The binder covers a surface of a HAD-superfamily hydrolase from Methanocella made of short helices and the loops around them, where exposed aromatic and aliphatic side chains lie among charged ones.

Target sequence: MLVFYGQGAYNKFMAQRTRAVIVDIDNTTLSCDQRRAALCAEVAGRPVLEDDVRQDLYCARLLTSAQQASYFDAFLSTRLMFMDQPYPCAAETLEAVRSSGARIIFLSGRFLRPVDKSKATLQFMRQYGIFKEGDIAIFKPSMDVFDFDFKAAEIESLKKEYEILWAIDDTPRSLRIFKQEGIYSIAITTSYPPARFDFADLIVDGWDEVLARIQRGELIV

Starting binder sequence: MSELFKAISKYLSEKYPELFKKYFPFIDHLLDNDLDEIIEVLKERLKTARPDLEKAGYPEEEIKDIIAFGKDLLKLVEKEKEKEQ

In silico complex, binder last:
């Protein structure tokens, strides 16, 4: 009795990987607008509205060179972190993803160190049901790595271990990396206008549309 | 665009190590935007940099270094913009 093993059949059997989605934190699952506005106002010594910090290049438009350094020292600390708020429907949408059996991978430019800051971030996300047991969180390891370079390297590594179904991010440059890597790219327009995302596979203004598409079978989970 | 990030990291970190560390988060944020907008805001910030830094109490030597740093950053961004055209 002769048994055939086709290369394609062998590859199909051996190619099974855990399905996953990649999700950003800042202004994707958690709004930092209140904290950004409060810290800008404190540093500048004048009122700053949330709408002012939603504008492109807000730091350069609102702050002097001396104030910019002070602002980022404060923003990258835990100062006023309690002001960050979950976006509506983010927790519910992520739960729908978990219920499908897909892994959630948070890929964030927030710093891994000091460890108390990354732990505070995860604790805050757990409080709102955004981060749960079984999720993965990847934080930037040091201050001397640009978010772009960090995300590009991690995406390359993650693709080797996971079948990445889609990615969602609020930053055009980060999301373009996902698109260039062949990952279905979802832009959420919390920080930049839709025109900045003409390359994206899907543009949404909130998680409610992501959830609705999952429920209608229009977005893979 | 990855060439711009590499050039900034190599050149500015070597020439201005303390200023690069101090302003790195600002640069990281800045580079999420279109090059034309980055050039515009850097030019505008440089116009007022000296009086702003003097008002903030910076010593003259430090002001000179910050302005030189900002001008070198602008040159790197302008060079990258020329490649895109």
């Amino acid at each position: 009795m002769l048994v055939f093993y086709g290369q394609g059949a062998y590859n199909k059997f051996m190619a099974q990987r855990t399905r996953a989605v990649i999700v950003d934190i800042d202004n994707t699952t958690l709004s930092c607008d209140q904290r950004r506005a409060a810290l800008c106002a404190e540093v500048a010594g004048r009122p700053v509205l949330e709408d002012d910090v939603r504008q492109d290049l807000y730091c350069a438009r609102l702050l002097t060179s001396a104030q910019q350094a002070s602002y980022f020292d404060a923003f990258l600390s835990t100062r006023l972190m309690f002001m960050d708020q979950p976006y509506p429907c983010a927790a519910e949408t992520l739960e729908a993803v978990r219920s499908s059996g897909a892994r959630i991978i948070f890929l964030s430019g927030r710093f891994l160190r000091p460890v108390d800051k990354s732990k505070a971030t995860l604790q805050f996300m757990r409080q709102y049901g955004i981060f749960k047991e079984g999720d993965i969180a990847i934080f930037k390891p040091s201050m001397d790595v640009f978010d772009f370079d960090f995300k590009a390297a991690e995406i390359e590594s993650l693709k080797k271990e996971y079948e990445i179904l889609w990615a969602i991010d609020d930053t055009p440059r980060s999301l373009r990396i996902f698109k260039q890597e062949g990952i279905y790219s979802i832009a959420i327009t919390t920080s930049y206008p839709p025109a900045r995302f003409d390359f994206a596979d899907l543009i949404v203004d909130g998680w409610d549309e992501v959830l609705a598409r999952i429920q209608r079978g229009e977005l893979i989970v | 665009m990855s060439e711009l990030f590499k050039a900034i990291s190599k050149y500015l970190s070597e020439k201005y190590p303390e200023l690069f560390k101090k302003y790195f988060p600002f640069i990281d944020h800045l580079l999420d935007n279109d090059l034309d907008e980055i050039i515009e805001v850097l030019k505008e910030r440089l116009k007022t940099a000296r009086p702003d830094l003097e008002k903030a109490g910076y010593p003259e030597e430090e002001i000179k270094d910050i302005i030189a740093f900002g001008k070198d950053l602008l040159k790197l961004v302008e060079k990258e913009k020329e490649k895109e055209q």

The binder's second helix runs across this surface, meeting the target's Leu57 to Phe72 stretch on one side and its Met143 to Phe148 segment on the other. All structures and binding effects described here come from prediction, not laboratory measurement. Each mutant is made from, and compared with, the best design so far, called the template.

## Mutant 1: positions 5 and 28

If the binder takes on p.Phe5Tyr/p.Asp28Arg, its engagement with the target will likely be severely impaired. In the template, Phe5 rests on the target's Phe146, Phe148 and Arg173, while Asp28 forms a salt bridge with target Lys140 and a hydrogen bond to the backbone of Asp147. The mutant cannot be placed reliably. An arginine facing Lys140 would turn attraction into repulsion, a plausible cause, though the two replacements are not separated.

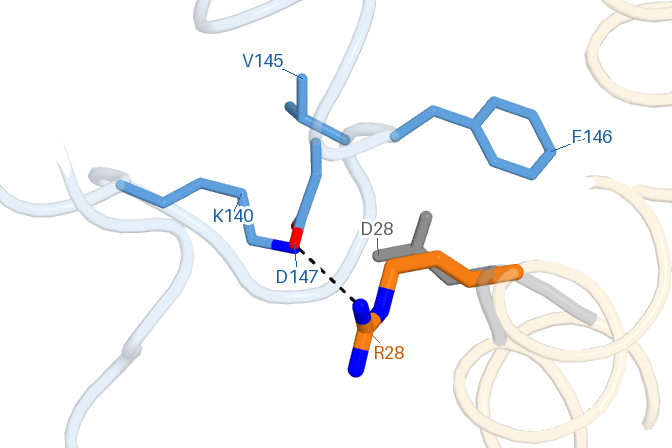
The p.Asp28Arg replacement beside target Lys140, Phe146 and Asp147, with the old side chain gray, the new one orange and target residues blue. Only one of the repeated predictions is pictured each time, with dashes for its possible hydrogen bonds; only those that persist from model to model count as bonds in the text.

## Mutant 2: positions 25 and 33

The p.Pro25Ala/p.Asn33Ala mutant comes out with higher predicted affinity and becomes the template. Ala25 keeps the proline's contact with target Phe72 but not those with Leu76 and Met143. Ala33 gives up a hydrogen bond to target Tyr192, retaining the packing on Leu57 and a backbone hydrogen bond to Arg173. The binder's Phe20 now reaches target Phe146. Removing a proline may let the second helix settle better, but either replacement could be responsible.

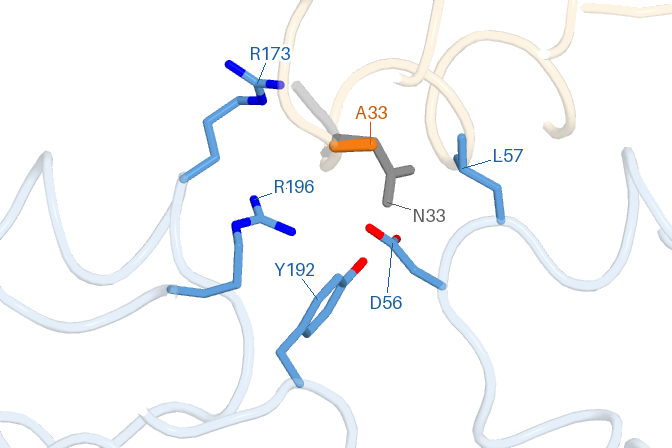
The p.Asn33Ala replacement with target Leu57, Arg173 and Tyr192.

## Mutant 3: positions 22 and 23

If p.Lys22Tyr/p.Tyr23Ser is made, the binder is predicted to bind much worse. The template's Lys22 and Tyr23 both lie against target Ala69, and Tyr23 also packs on Ser65 and hydrogen-bonds to its backbone. No dependable arrangement emerges for the mutant. Serine is probably too short to replace the tyrosine, although the new ring at 22 may also interfere.

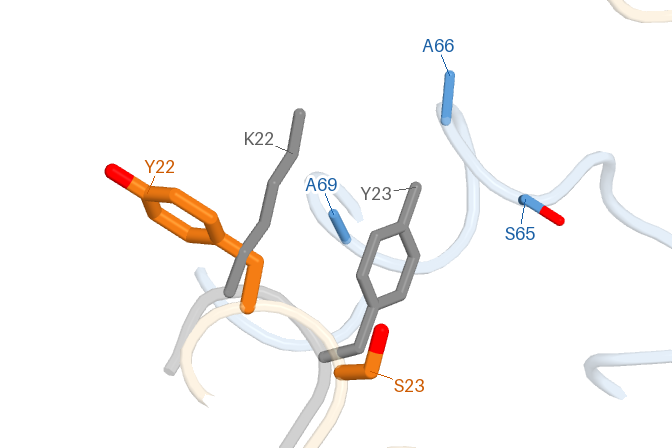
The p.Lys22Tyr/p.Tyr23Ser replacements with target Ser65, Ala66 and Ala69.

## Mutant 4: positions 33 and 56

With p.Ala33Glu/p.Ala56Ser, binding is expected to fall far below the template's. Binder residue 56 only grazes target Ala66 in either form. Glu33 adds a hydrogen bond to target Tyr192 and a salt bridge with Arg196, but brings its charge close to the target's Asp56. Meanwhile the binder's Tyr23 loses its hold on Ser65 and Ala69, suggesting that the local gains come with a shift in how the binder sits.

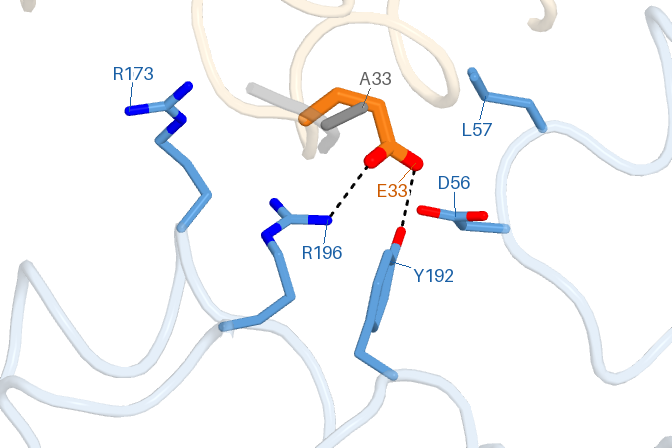
The p.Ala33Glu replacement with target Asp56, Tyr192 and Arg196.

## Mutant 5: positions 30 and 52

Give the binder p.Leu30Val/p.Asp52Tyr and its engagement will likely be greatly weakened. In the template, Leu30 packs against target Leu57 and Asp52 against Thr64; the mutant yields no trustworthy complex. Valine is shorter and less suited to a helix, and tyrosine may crowd Thr64, but I cannot tell which matters.

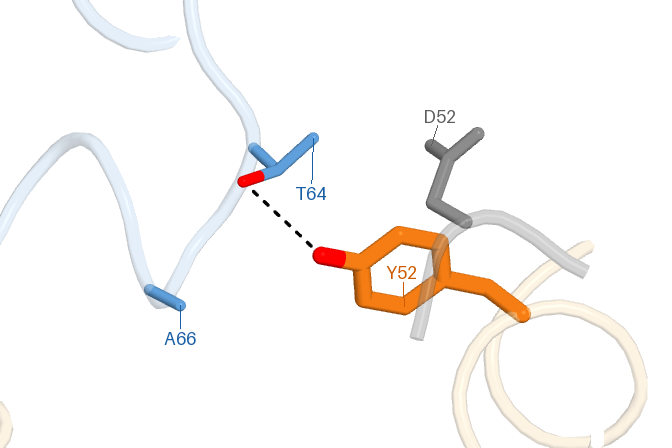
The p.Asp52Tyr replacement with target Thr64 and Ala66.

## Mutant 6: positions 38 and 66

For p.Ile38Met/p.Ile66Tyr, predicted affinity goes down. Binder residue 38 trades a glancing contact with target Leu57 for one with Arg173. Ile66 has no consistent partner on the target, whereas Tyr66 packs on Ser65 and hydrogen-bonds to it. The binder's Tyr23 loses both of its own contacts with that serine, so the new tyrosine may be displacing a more useful one.

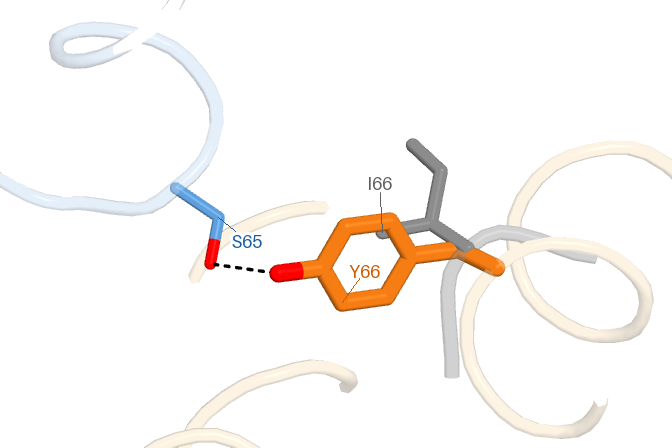
The p.Ile66Tyr replacement with target Ser65.

## Mutant 7: positions 5 and 58

If p.Phe5Tyr/p.Tyr58Phe is made, the binder is expected to bind better, and this mutant becomes the template. The binder's ring at 5 still lies on target Phe146 and Phe148, and its ring at 58 on Ala66. With only a Tyr23 contact to Ser65 lost, the contacts do not explain the gain. Tyr5 is evidently acceptable here, which points to Arg28 as the likelier problem in the first mutant.

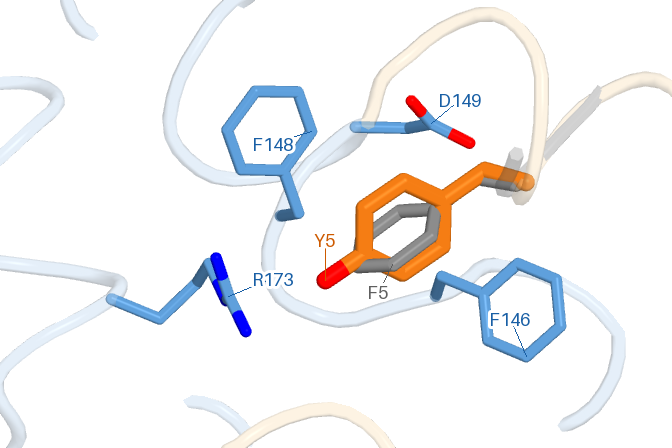
The p.Phe5Tyr replacement with target Phe146, Phe148 and Arg173.

## Mutant 8: positions 32 and 41

Once p.Asp32Asn/p.Val41Phe is introduced, binding is expected to decrease sharply. Asn32 keeps the backbone hydrogen bond to target Arg196 and adds contact with Thr171, but removes a negative charge near that arginine. Val41 touches target Leu57 and Ala60, while the larger Phe41 touches only Ala60. The binder's Tyr23 loses its hydrogen bond to Ser65, and Asp52 leaves Thr64, as though the ring were propping this side open.

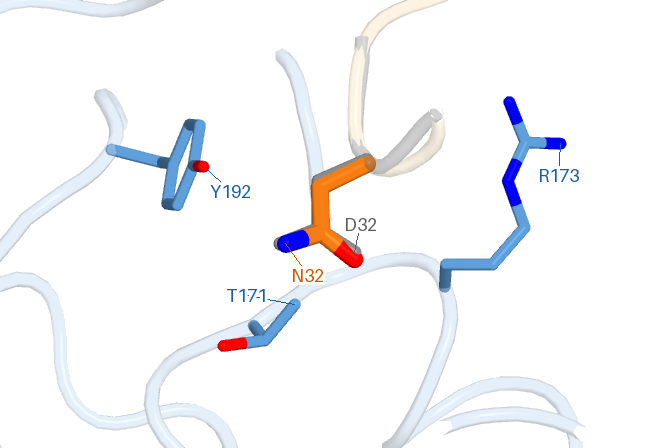
The p.Asp32Asn replacement with target Thr171, Arg173 and Tyr192.

## Mutant 9: position 33

If the binder takes on p.Ala33Lys, its engagement will likely be badly impaired. Lys33 adds a salt bridge with target Asp56 and a hydrogen bond to Tyr192. Elsewhere, despite some new contacts, the binder's Lys22 leaves Ala69, Phe26 leaves Cys59, and Tyr23 loses its bond to Ser65. Long side chains of both charges have now fared poorly at 33, so I suspect size matters more than charge.

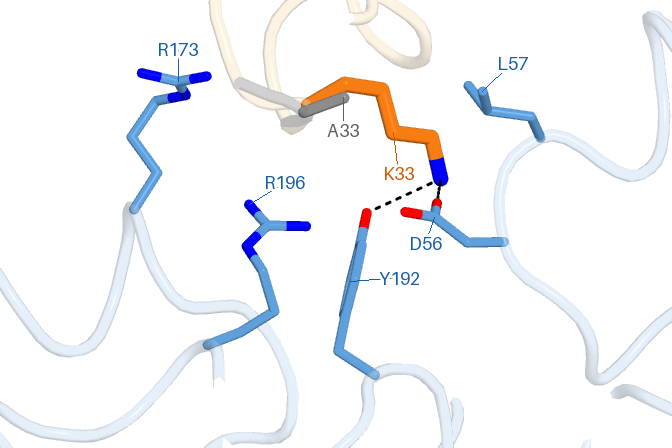
The p.Ala33Lys replacement with target Asp56, Leu57 and Tyr192.

## Mutant 10: position 45

The p.Arg45Gln mutant registers a rise in predicted affinity and is carried forward as the template. Arg45 hydrogen-bonds to the backbone of target Ala60 and Leu63. Gln45 keeps both bonds, adds another to the backbone of Ser65, and packs against that residue. A compact amide that can both donate and accept hydrogen bonds seems to suit this exposed backbone better than arginine does.

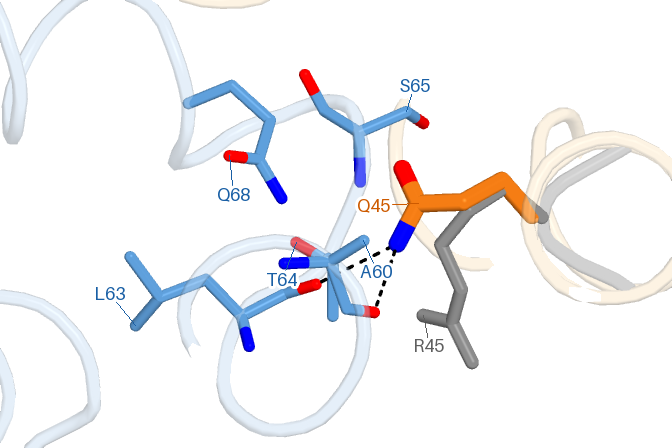
The p.Arg45Gln replacement with target Ala60, Leu63 and Ser65.

## Mutant 11: positions 2 and 37

If p.Ser2Arg/p.Glu37Ala is made, the binder is predicted to bind about equally well, so the template stays. Arg2 packs on target Phe148, which serine only brushes, and Ala37 removes a negative charge from beside target Asp56. The binder's Phe26, however, loses contact with Ala60. These changes may be minor or may cancel.

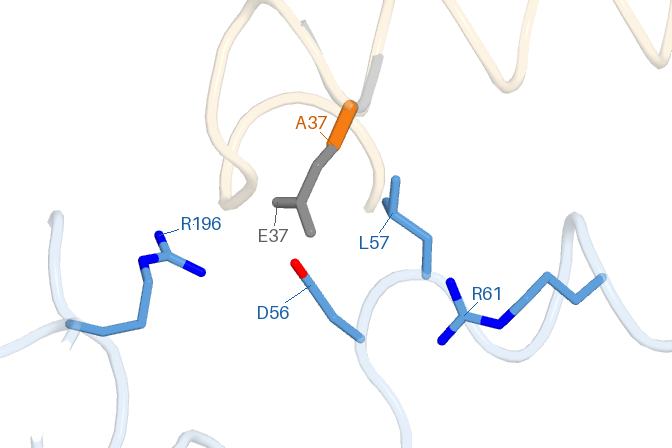
The p.Glu37Ala replacement with target Asp56, Leu57 and Arg61.

## Mutant 12: position 20

With p.Phe20Tyr, binding is expected to stay roughly level, and the template is kept. Phe20 packs against target Phe146, while Tyr20 makes only light contact. That loosening costs little, suggesting that position 20 is a peripheral member of the binder's cluster around Phe146.

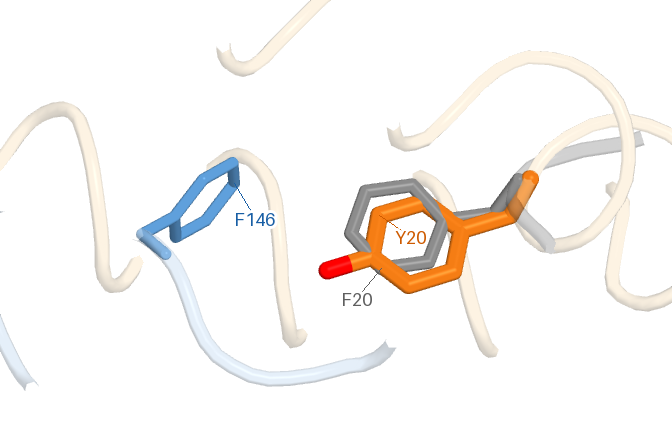
The p.Phe20Tyr replacement with target Phe146.

## Mutant 13: positions 26 and 31

Should the binder take on p.Phe26Ala/p.Leu31Ile, its engagement will likely be much reduced. Phe26 spans target Cys59, Ala60, Gln68 and Phe72, whereas alanine reaches only Phe72. Ile31 stays on target Phe146 and gains a backbone hydrogen bond to Arg173. The binder's Leu30 also leaves Leu57, and Glu40 loses its salt bridge with Arg61. The space vacated by the ring is the likelier cause, though it is not tested alone.

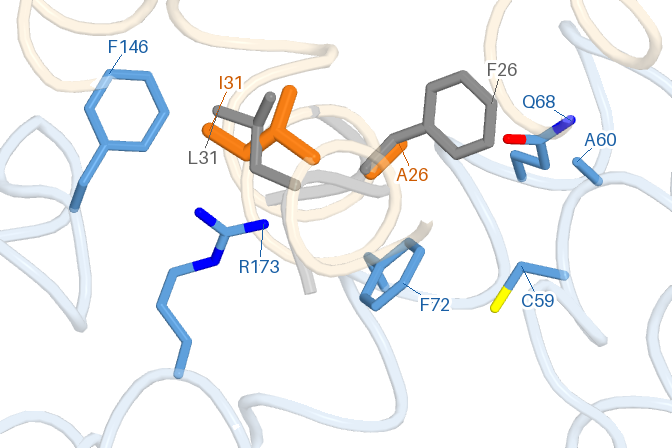
The p.Phe26Ala/p.Leu31Ile replacements with target Cys59, Ala60, Gln68, Phe72 and Phe146.

## Mutant 14: positions 29 and 34

For p.His29Ser/p.Asp34Glu, predicted affinity is essentially flat, leaving the template in place. Ser29 keeps contact with target Phe72 but loses the histidine's packing on the target's Tyr58 and Cys59. Glu34 preserves the salt bridge with target Arg196 and also lies against it. Either the histidine contributes little or the glutamate compensates.

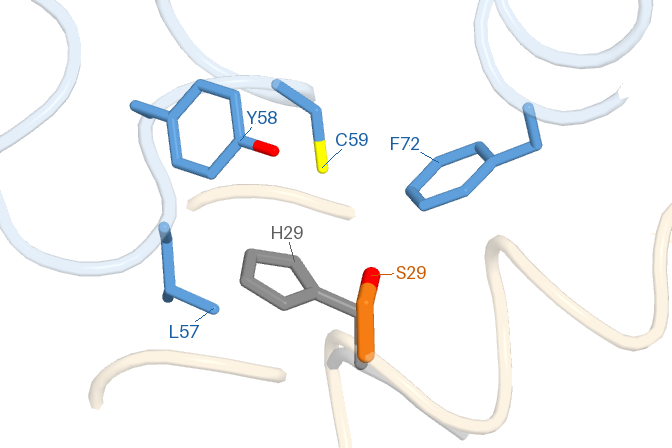
The p.His29Ser replacement with target Tyr58, Cys59 and Phe72.

## Mutant 15: positions 28 and 30

If p.Asp28Glu/p.Leu30Lys is made, the binder is expected to bind far worse. Glu28 reproduces the aspartate's contacts with target Lys140, Phe146 and Asp147. Lys30 still touches target Leu57, but puts a charge against a hydrophobic partner. The binder's Tyr23 loses Ser65 and Gln68, and Lys22 loses Ala69. With the earlier valine result, this hints that position 30 needs leucine's shape and nonpolar character, although neither change there stands alone.

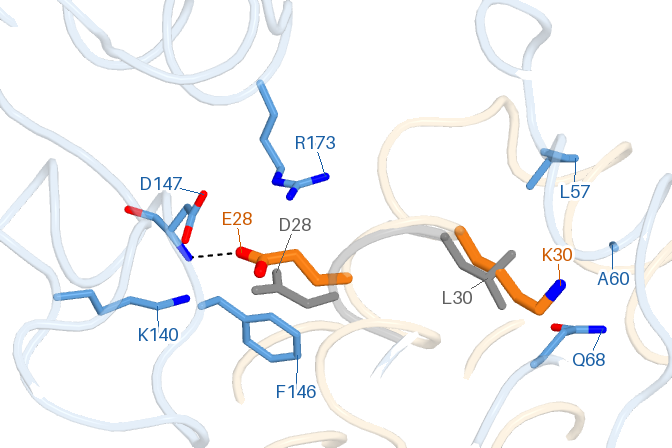
The p.Asp28Glu/p.Leu30Lys replacements with target Leu57, Lys140, Phe146 and Asp147.

## Mutant 16: positions 24 and 58

Once p.Phe24Leu/p.Phe58His is introduced, binding is expected to drop steeply. Phe24 lies along target Met143, Asp144, Val145 and Phe146, and leucine no longer reaches Met143. The binder's His58 still meets Ala66, but with a more polar ring. Binder residues Leu30 and Leu31 lose target Leu57 and Phe146, respectively. A smaller residue at 24 may seat the helix less well, though His58 could share the blame.

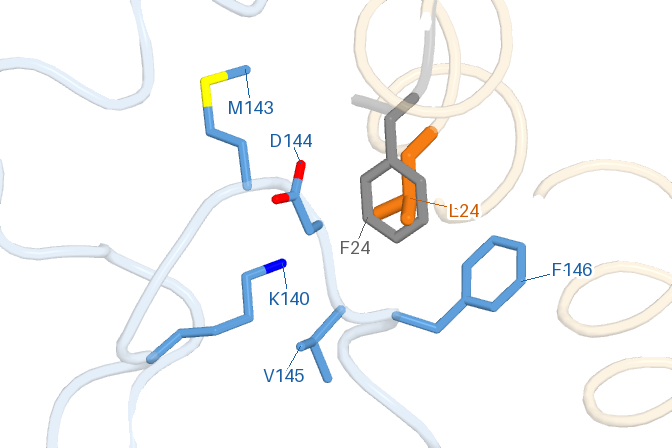
The p.Phe24Leu replacement with target Met143, Asp144, Val145 and Phe146.

## What this target wants

The best design overall is mutant 10, carrying p.Phe5Tyr/p.Pro25Ala/p.Asn33Ala/p.Arg45Gln/p.Tyr58Phe. It is predicted to bind far better than the starting binder, with a confidently modelled interface.

Final binder sequence: MSELYKAISKYLSEKYPELFKKYFAFIDHLLDADLDEIIEVLKEQLKTARPDLEKAGFPEEEIKDIIAFGKDLLKLVEKEKEKEQ

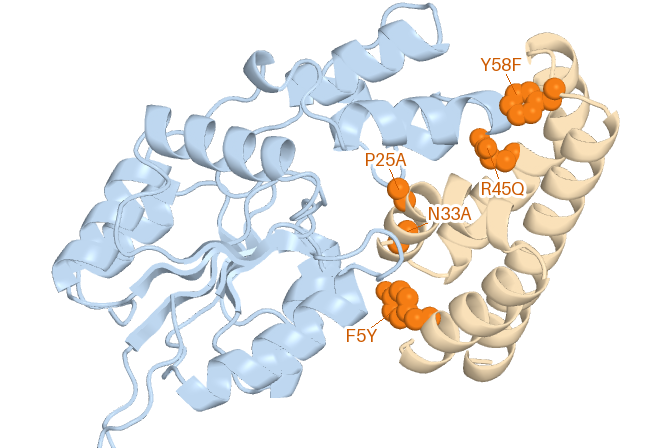
The whole final complex, with the target pale blue, the binder pale orange and side chains that differ from the start shown as orange spheres.

The predictions favor a largely hydrophobic second helix that bridges two target patches. On one side, the binder's Phe24, Ile27 and Leu31 gather around target Phe146, supported by Tyr5, Ile8 and Phe20. On the other, its Phe26 fills the space between Cys59, Ala60, Gln68 and Phe72, while Leu30 and Val41 cover Leu57.

Among polar contacts, they favor a glutamine at binder position 45 for the backbone of target Ala60, Leu63 and Ser65, and keeping acids at 28 and 34 opposite Lys140 and Arg196. The hydrogen bond from the binder's Tyr23 to the backbone of Ser65 looks worth protecting, since it disappears in several mutants with weaker predicted binding. Alanine suits binder positions 25 and 33, while 2, 20, 29 and 37 appear more forgiving.

The predictions argue against long charged side chains at binder position 33, even ones that form salt bridges. Less firmly, because these replacements came in pairs, they disfavor shrinking the rings at 23, 24 and 26, putting positive charge at 28 or 30, and adding bulky rings at 41, 52 or 66.